# Shaping a nanobody against a transcriptional antiterminator

The target is a transcriptional antiterminator from Gammaproteobacteria: MMPVQPLSCDLHDYIEIACLYSYALKLTLTDSTVINAVAIDTKTSNKQEFIVVKDVKVESGKPEWTDNEHSLVEIPLKSLDKIEALSLNAKFGVIKF

The starting nanobody, numbered sequentially rather than by an antibody scheme: QVQLVESGGGSVQPGESLRLSCQASGRSVSELNMAWYRQAPGKQRELVARISTVDILAYGDSAWGRFTISRDNTRNTVYLQMTSLNVEDTAVYYCNGVLYDRGTGRPIEEYWGRGTQVTVSS

A model of the two together, with the target as the first chain:
């Protein structure tokens, strides 16, 4: 069974689990950029929610921002189309936004 | 012709806060990857913070947790809110903007401000 239940109701919980266990993620952004990164934390600022990630590596799309391994990157949840867990035995497979 | 003008620099004591502003003209800040860099005497210029055209934020190691970058499209301005300043934050702070080609993702044009001095001393 691929779907995670209940996906839309539990979005924040799955993101928090990803951060707790430092999941490797494949993140697809609304502009079709695809990156790989490690989940670190969640953050709310100026009424926006973000996922905080590290070790960003651009898989495809525009390299308008750095994947410097010494930098933290905060991605607004509204800029995400989906997140795929790459870690073995992850508690979810795919989250659609 | 694009210009970036920084303001808000000055002298403060350790632990204090300061907000830098970078006002753009000639192009909207919404079209650019905007950033703050800094350079202390005798050191290489380093990234402080960046905000992409889709509001992805990146912070250098020295800024994480203390500094916040933000963009106000109505004022065509980017800000750097600095808190918990210490002596190691003393530097000239530069505003930077990069226009990327939408098709190739390559930088087309890069703009720099003249910088604003921040001095933290007891």
């Amino acid at each position: 069974m691929m779907p995670v239940q209940p996906l839309s109701c539990d979005l924040h919980d799955y993101i928090e689990i990803a951060c707790l266990y430092s999941y490797a993620l494949k993140l697809t952004l609304t502009d079709s950029t695809v990156i790989n990164a490690v989940a670190i934390d969640t953050k709310t600022s100026n009424k926006q929610e973000f996922i905080v990630v590290k070790d960003v590596k651009v898989e495809s799309g525009k390299p308008e921002w750095t994947d410097n391994e010494h930098s933290l990157v905060e991605i607004p949840l509204k800029s995400l189309d989906k997140i795929e867990a790459l870690s073995l035995n992850a508690k979810f497979g795919v989250i659609k936004f | 012709q694009v210009q970036l003008v920084e303001s808000g620099g000055g002298s403060v004591q350790p632990g204090e806060s300061l907000r830098l502003s970078c006002q753009a003209s000639g192009r909207s800040v919404s079209e650019l990857n905007m950033a703050w860099y800094r350079q202390a005497p005798g050191k290489q210029r380093e990234l402080v913070a960046r905000i992409s055209t889709v509001d992805i934020l990146a912070y250098g190691d020295s800024a994480w947790g203390r500094f916040t970058i933000s963009r106000d499209n109505t004022r065509n301005t980017v800000y750097l809110q600095m808190t918990s300043l210490n002596v190691e934050d003393t530097a000239v702070y530069y505003c930077n903007g990069v226009l990327y080609d939408r098709g190739t993702g390559r930088p087309i044009e890069e703009y720099w401000g003249r910088g604003t001095q921040v001095t933290v001393s007891s």

Nothing here is measured; every structure and every effect on binding is a prediction.

## CDR2 and the target's strand

The first candidate changes binder serine 52 to leucine and tyrosine 59 to lysine. In the parent, the best design so far, Ser52 grazes target Trp65, while Tyr59 makes backbone hydrogen bonds with target Ser71 and Leu72. These mutations are predicted to weaken binding greatly, and both are dropped.

No reliable bound arrangement emerges. Lysine could offer the same backbone bonds, so I suspect either that the aromatic side chain helps hold this segment in place or that leucine crowds target Trp65.

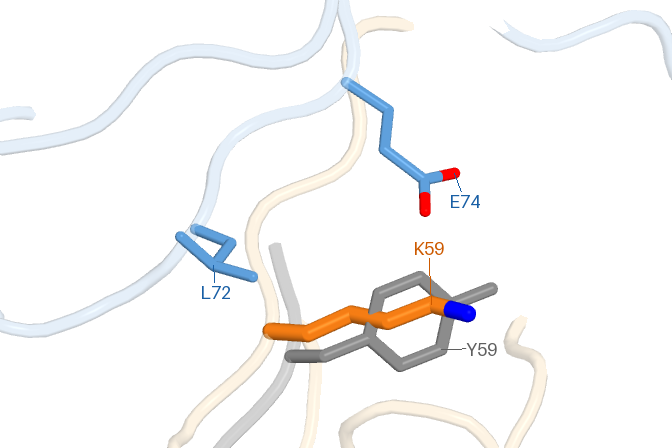
Binder tyrosine 59 to lysine beside target Leu72 and Glu74, with the old side chain gray, the new one orange and the target's residues blue. Here and below, any dashes link polar atoms that lie close in one sampled model; the text follows the consensus of the predictions, so the two can differ.

Next come binder serine 52 to glycine, at that same light contact, and threonine 53 to lysine, replacing a residue that hydrogen-bonds to target Glu64. So changed, the binder is expected to bind less readily, and the parent stays.

The model cannot place this candidate with confidence. Lysine might seem a natural partner for glutamate, but its length may be unsuited to a bond made by a short threonine. Glycine could also loosen the loop.

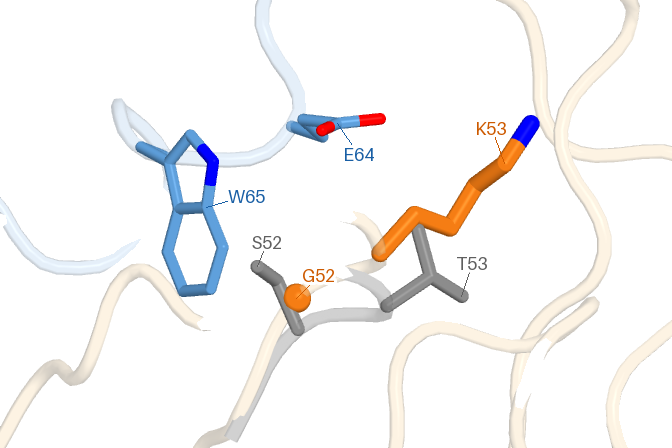
Binder threonine 53 to lysine and serine 52 to glycine, with target Glu64 and Trp65.

## Around target Pro63, Glu64 and Trp65

In CDR3, binder tyrosine 100 goes to asparagine. The tyrosine rests against target Glu64 and hydrogen-bonds to its backbone. Given this mutation, the model expects essentially unaltered binding, and it is not carried forward.

Asn100 only brushes target Glu64, and the backbone hydrogen bond from binder Val54 to target Ser79 also disappears. Apparently these interactions contribute less in this parent than their appearance suggests.

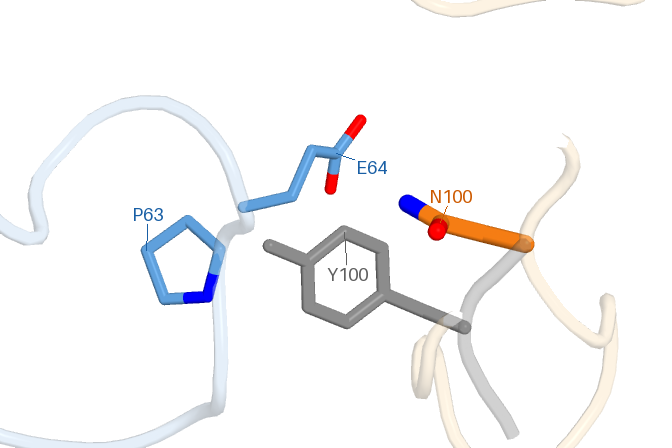
Binder tyrosine 100 to asparagine, with target Pro63 and Glu64.

Another candidate pairs binder arginine 50 to tyrosine with arginine 102 to glycine. Arg50 lightly touches target Trp65, and Arg102 has no lasting contact with the target. The prediction for the pair is reduced affinity, so both arginines remain.

There is no dependable complex to inspect. A rigid tyrosine may fit poorly at position 50, or glycine may make CDR3 too mobile, but the parent's sparse contacts do not explain the loss.

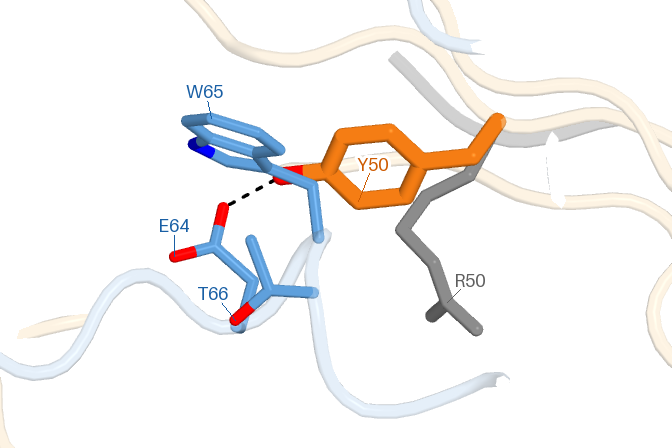
Binder arginine 50 to tyrosine, with target Glu64, Trp65 and Thr66.

Let's talk about binder asparagine 33 to tyrosine, in CDR1, together with glycine 105 to tryptophan. Asn33 hydrogen-bonds to the backbone of target Glu64, and Gly105 skims target Lys62 and Pro63. The pair hardly changes predicted binding and is set aside.

Tyr33 now lies against target Pro63 and Trp65, Trp105 against target Lys62 and Pro63, and binder Val54 reaches target Asp31. However, position 33 loses its hydrogen bond, and binder Tyr59 loses its backbone pairing with target Leu72. The added packing may simply offset those losses.

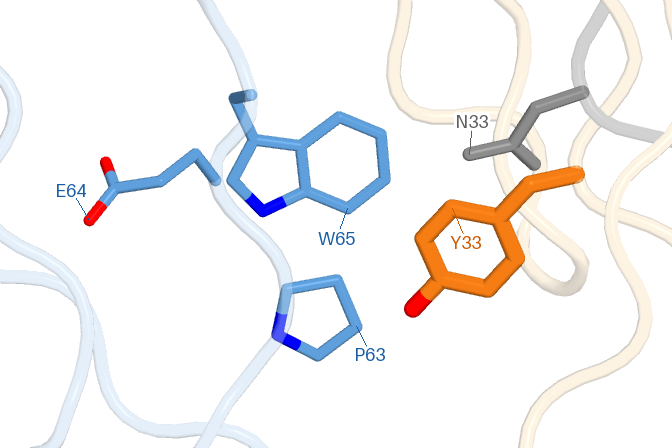
Binder asparagine 33 to tyrosine, with target Pro63, Glu64 and Trp65.

## The Leu29 and Ile75 patch and the adjoining strand

Back in CDR2, binder valine 54 goes to aspartate and isoleucine 56 to tryptophan. Val54 makes a backbone hydrogen bond with target Ser79, and Ile56 nestles among target Leu29, Trp65 and Ile75. These mutations weaken modelled binding, and neither is kept.

The candidate finds no convincing position on the target. A charge beside a hydrophobic patch is costly to strip of water, and tryptophan may exceed the available space. Either could be responsible.

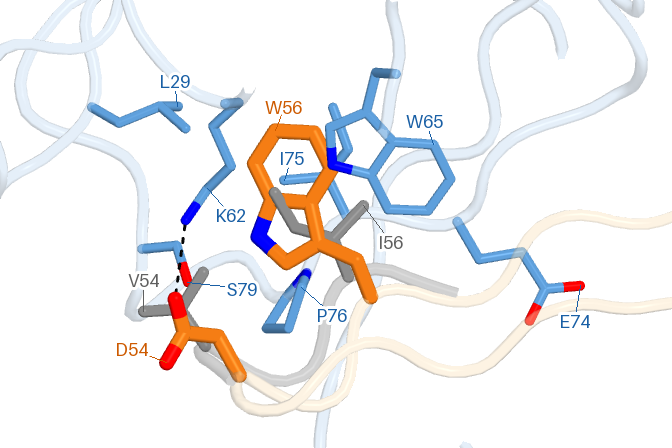
Binder isoleucine 56 to tryptophan and valine 54 to aspartate, with target residues including Leu29, Trp65, Ile75 and Ser79.

The next candidate combines binder tyrosine 59 to glutamine with tyrosine 100 to isoleucine. The first tyrosine makes backbone bonds with target Ser71 and Leu72, and the second sits against target Glu64. The binder is now predicted to bind far less readily, and the parent stands.

Its bound position is uncertain. Since position 100 tolerates asparagine, I lean toward the missing ring at 59 as the cause, as with the lysine candidate. Still, a branched isoleucine could cause trouble of its own.

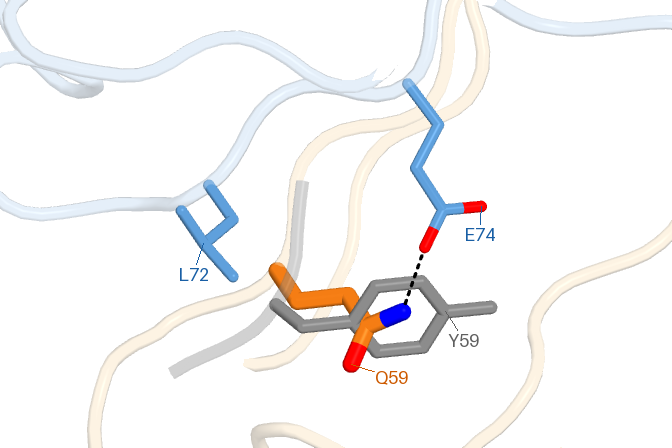
Binder tyrosine 59 to glutamine, with target Leu72 and Glu74.

Now take binder valine 54 to isoleucine and isoleucine 56 to valine. Again the starting contacts are a backbone bond to target Ser79 at position 54, and packing with target Leu29, Trp65 and Ile75 at 56. Given this exchange, the model expects greatly improved binding, and the candidate becomes the parent.

Ile54 keeps the backbone bond and adds packing against target Leu29, Asp31 and Ser79. Val56 retains target Trp65 and Ile75, while binder Asp55 gains a salt bridge to target Lys78. In effect, one carbon moves along the loop, which probably matches the patch's shape better. Neither mutation can be credited alone.

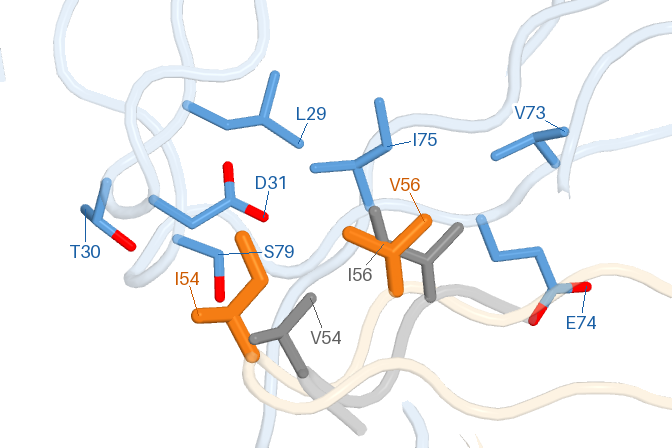
Binder isoleucine 56 to valine and valine 54 to isoleucine, with target residues including Leu29, Asp31, Ile75 and Ser79.

On this parent, binder valine 56 goes to phenylalanine and tyrosine 100 to glutamine. Val56 contacts target Trp65 and Ile75, and Tyr100 here leans on target Pro63 and Glu64. The computed verdict is sharply reduced affinity, and both mutations are discarded.

No trustworthy complex results. Both candidates with an aromatic residue at 56 lose ground, suggesting limited room there, although each carries a second mutation.

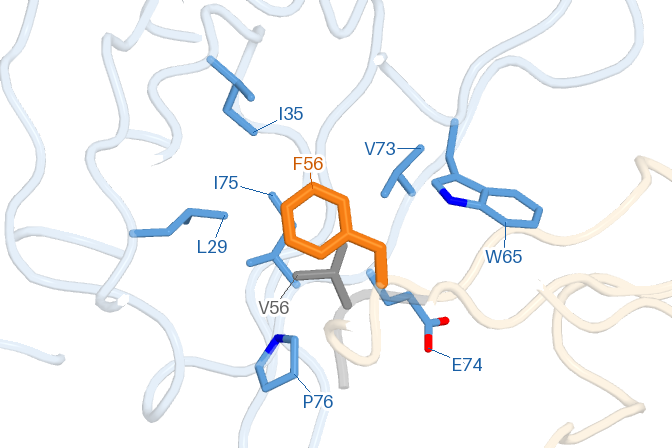
Binder valine 56 to phenylalanine, with target residues including Leu29, Trp65 and Ile75.

Consider binder tyrosine 59 to tryptophan alone. In this parent, Tyr59 pairs its backbone with those of target Ser71 and Leu72 and rests on target Glu74. The mutation makes little difference to predicted binding, so tyrosine stays.

Trp59 preserves the pairing with target Leu72 and the packing against Glu74, to which it adds a hydrogen bond. Target Ser71 loses its bonds to both position 59 and binder Asp61. The tolerance fits the idea that an aromatic side chain is useful here.

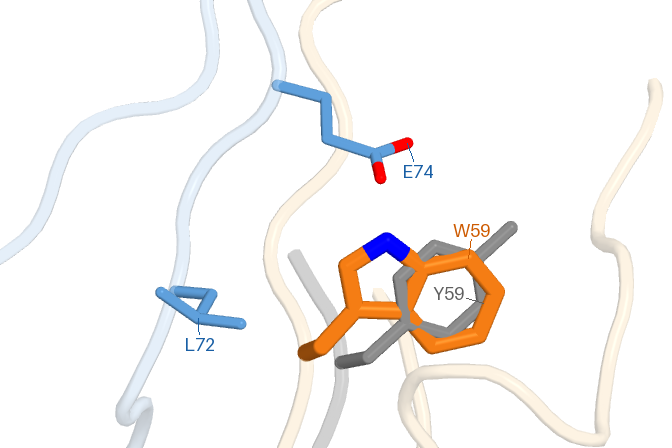
Binder tyrosine 59 to tryptophan, with target Leu72 and Glu74.

## The target surface from Gly61 to Glu69

In CDR3, binder tyrosine 100 goes to tryptophan and glycine 105 to serine. Tyr100 lies against target Pro63 and Glu64, while Gly105 just reaches target Lys62 and Pro63. These mutations leave modelled binding about where it is and are not adopted.

Trp100 covers target Lys62 and Glu64, Ser105 grazes target Gly61, and binder Ser52 settles against target Trp65. One ring seems able to stand in for another at position 100.

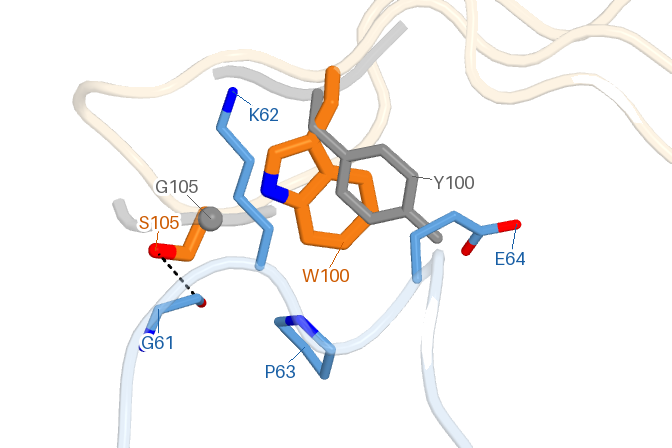
Binder tyrosine 100 to tryptophan and glycine 105 to serine, with target Gly61, Lys62, Pro63 and Glu64.

Next is binder arginine 50 to histidine. In the current parent, Arg50 lies along target Glu64 and forms a salt bridge with target Glu69. With histidine, the binder is expected to bind much as before, and arginine is retained.

His50 contacts target Trp65 instead, and the bridge from binder Asp55 to target Lys78 also goes. These salt bridges may be worth little, as is common when water competes for surface charges, or the new packing may compensate.

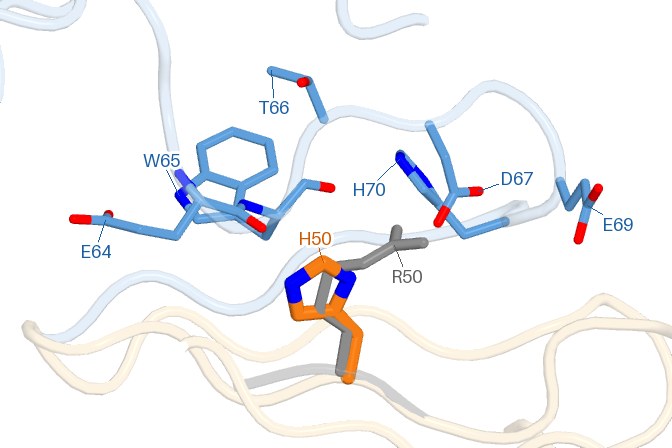
Binder arginine 50 to histidine, with target residues including Glu64, Trp65 and Glu69.

In CDR1, binder asparagine 33 goes to aspartate, replacing a residue that hydrogen-bonds to target Glu64. Given this mutation, the model expects improved binding, and it enters the parent.

Asp33 forms a salt bridge with target Lys62, though binder Asp61 loses its hydrogen bond to target Ser71. Because this single mutation adds a charge with almost no change in shape, attraction to the lysine is the likely explanation.

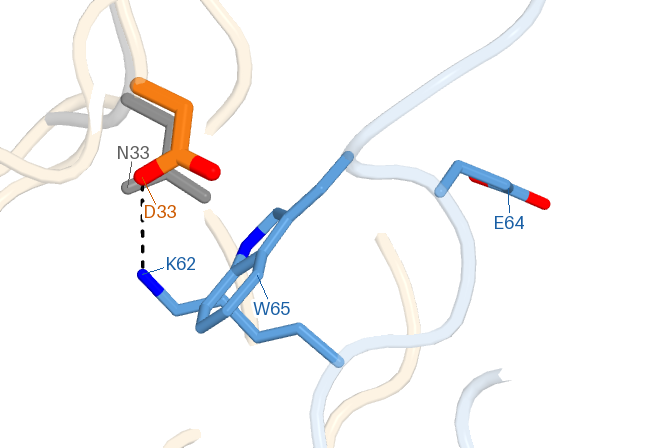
Binder asparagine 33 to aspartate, with target Lys62, Glu64 and Trp65.

Another CDR3 candidate changes binder valine 98 to asparagine and proline 107 to valine. Val98 makes no persistent target contact, and Pro107 only brushes target Glu64. The prediction for the pair is enhanced affinity, and both are carried forward.

Asn98 scarcely reaches target Glu64, and Val107 has no lasting contact. Elsewhere, binder Ser52 closes against target Trp65, while binder Asp33 comes near the like charge of target Glu64. These contacts do not really explain the gain; a change in loop shape is one possibility.

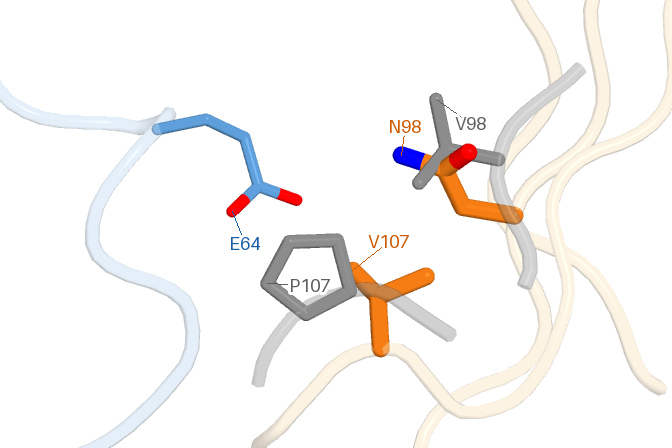
Binder proline 107 to valine and valine 98 to asparagine, with target Glu64.

Let's turn to binder aspartate 33 to tryptophan with valine 56 to glutamate. Asp33 now packs and forms a salt bridge with target Lys62, hydrogen-bonds to target Trp65 and sits near target Glu64. Val56 rests against target Trp65 and Ile75. The pair hurts predicted binding badly and is rejected.

The model settles on no reliable complex. Removing the salt bridge and pushing a carboxylate into a hydrophobic contact are both plausible causes.

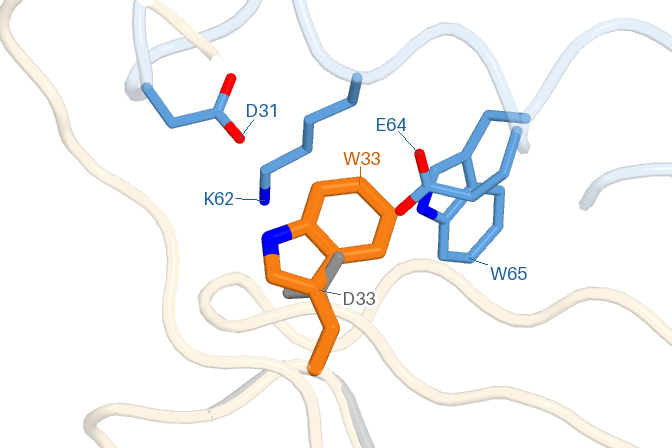
Binder aspartate 33 to tryptophan, with the variant laid onto the parent's pose beside target Asp31, Lys62, Glu64 and Trp65.

Then come binder aspartate 55 to glycine and tyrosine 100 to arginine. Asp55 lightly touches target Gln48, Phe50, Glu74, Pro76 and Lys78. Tyr100 lies across target Lys62 and Glu64, hydrogen-bonding to the latter. These mutations greatly weaken computed binding, and the parent stays.

Gly55 still skims target Phe50, Glu74 and Pro76, while Arg100 presses against the positively charged target Lys62. Binder Asp33 and Ser52 lose their hydrogen bond and packing, respectively, with target Trp65. Binder Tyr59 gains a backbone bond to target Ser71, and Asp33 is no longer close to target Glu64, but evidently these do not compensate. Repulsion at the lysine is my first guess, though glycine may also loosen CDR2.

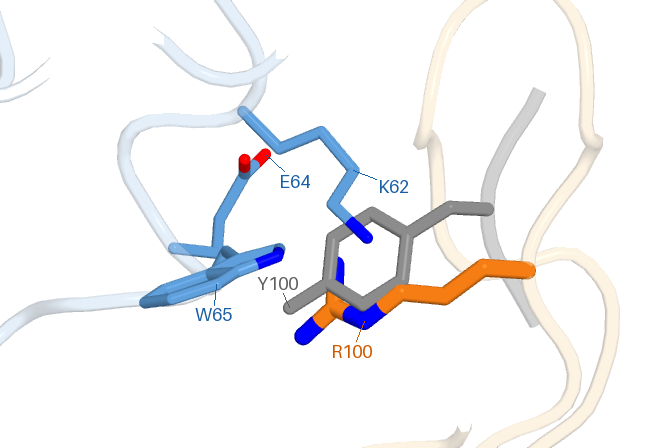
Binder tyrosine 100 to arginine, with target Lys62, Glu64 and Trp65.

## The whole interface

The best design carries asparagine 33 to aspartate, valine 54 to isoleucine, isoleucine 56 to valine, valine 98 to asparagine and proline 107 to valine. It is predicted to bind far better than the starting nanobody, with a confidently modelled interface.

Its sequence: QVQLVESGGGSVQPGESLRLSCQASGRSVSELDMAWYRQAPGKQRELVARISTIDVLAYGDSAWGRFTISRDNTRNTVYLQMTSLNVEDTAVYYCNGNLYDRGTGRVIEEYWGRGTQVTVSS

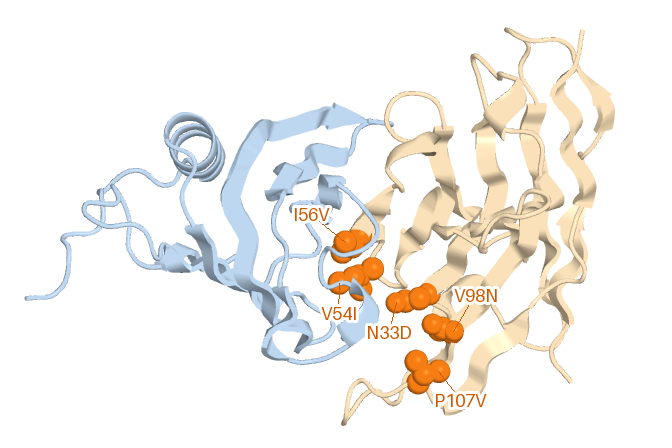
The whole final complex, with the target pale blue, the binder pale orange and the side chains that differ from the start as orange spheres.

The predictions favor a closely fitted CDR2 with modest aliphatic side chains: isoleucine at 54 against target Leu29, Asp31 and Ser79, and valine at 56 against target Trp65 and Ile75. Binder Leu57 contacts target Phe50 and pairs with the backbone of target Glu74, while binder Arg50, Ser52 and Ala58 gather around target Trp65. From the framework, binder Leu47 and Trp64 meet target His70 and Leu72, respectively.

Near target Lys62, the predictions favor a small acidic residue at binder position 33. Tyrosine serves at 100, where asparagine and tryptophan also appear tolerable. An aromatic residue seems safest at 59, although it is not among the final design's main contacts, and Asn98 with Val107 is favored as a pair for unclear reasons.

They argue against aromatic bulk at binder position 56, negative charge at 54 or 56, flexible polar residues at 59 and positive charge at 100. Each of those cautions comes from paired mutations, so each remains an inference.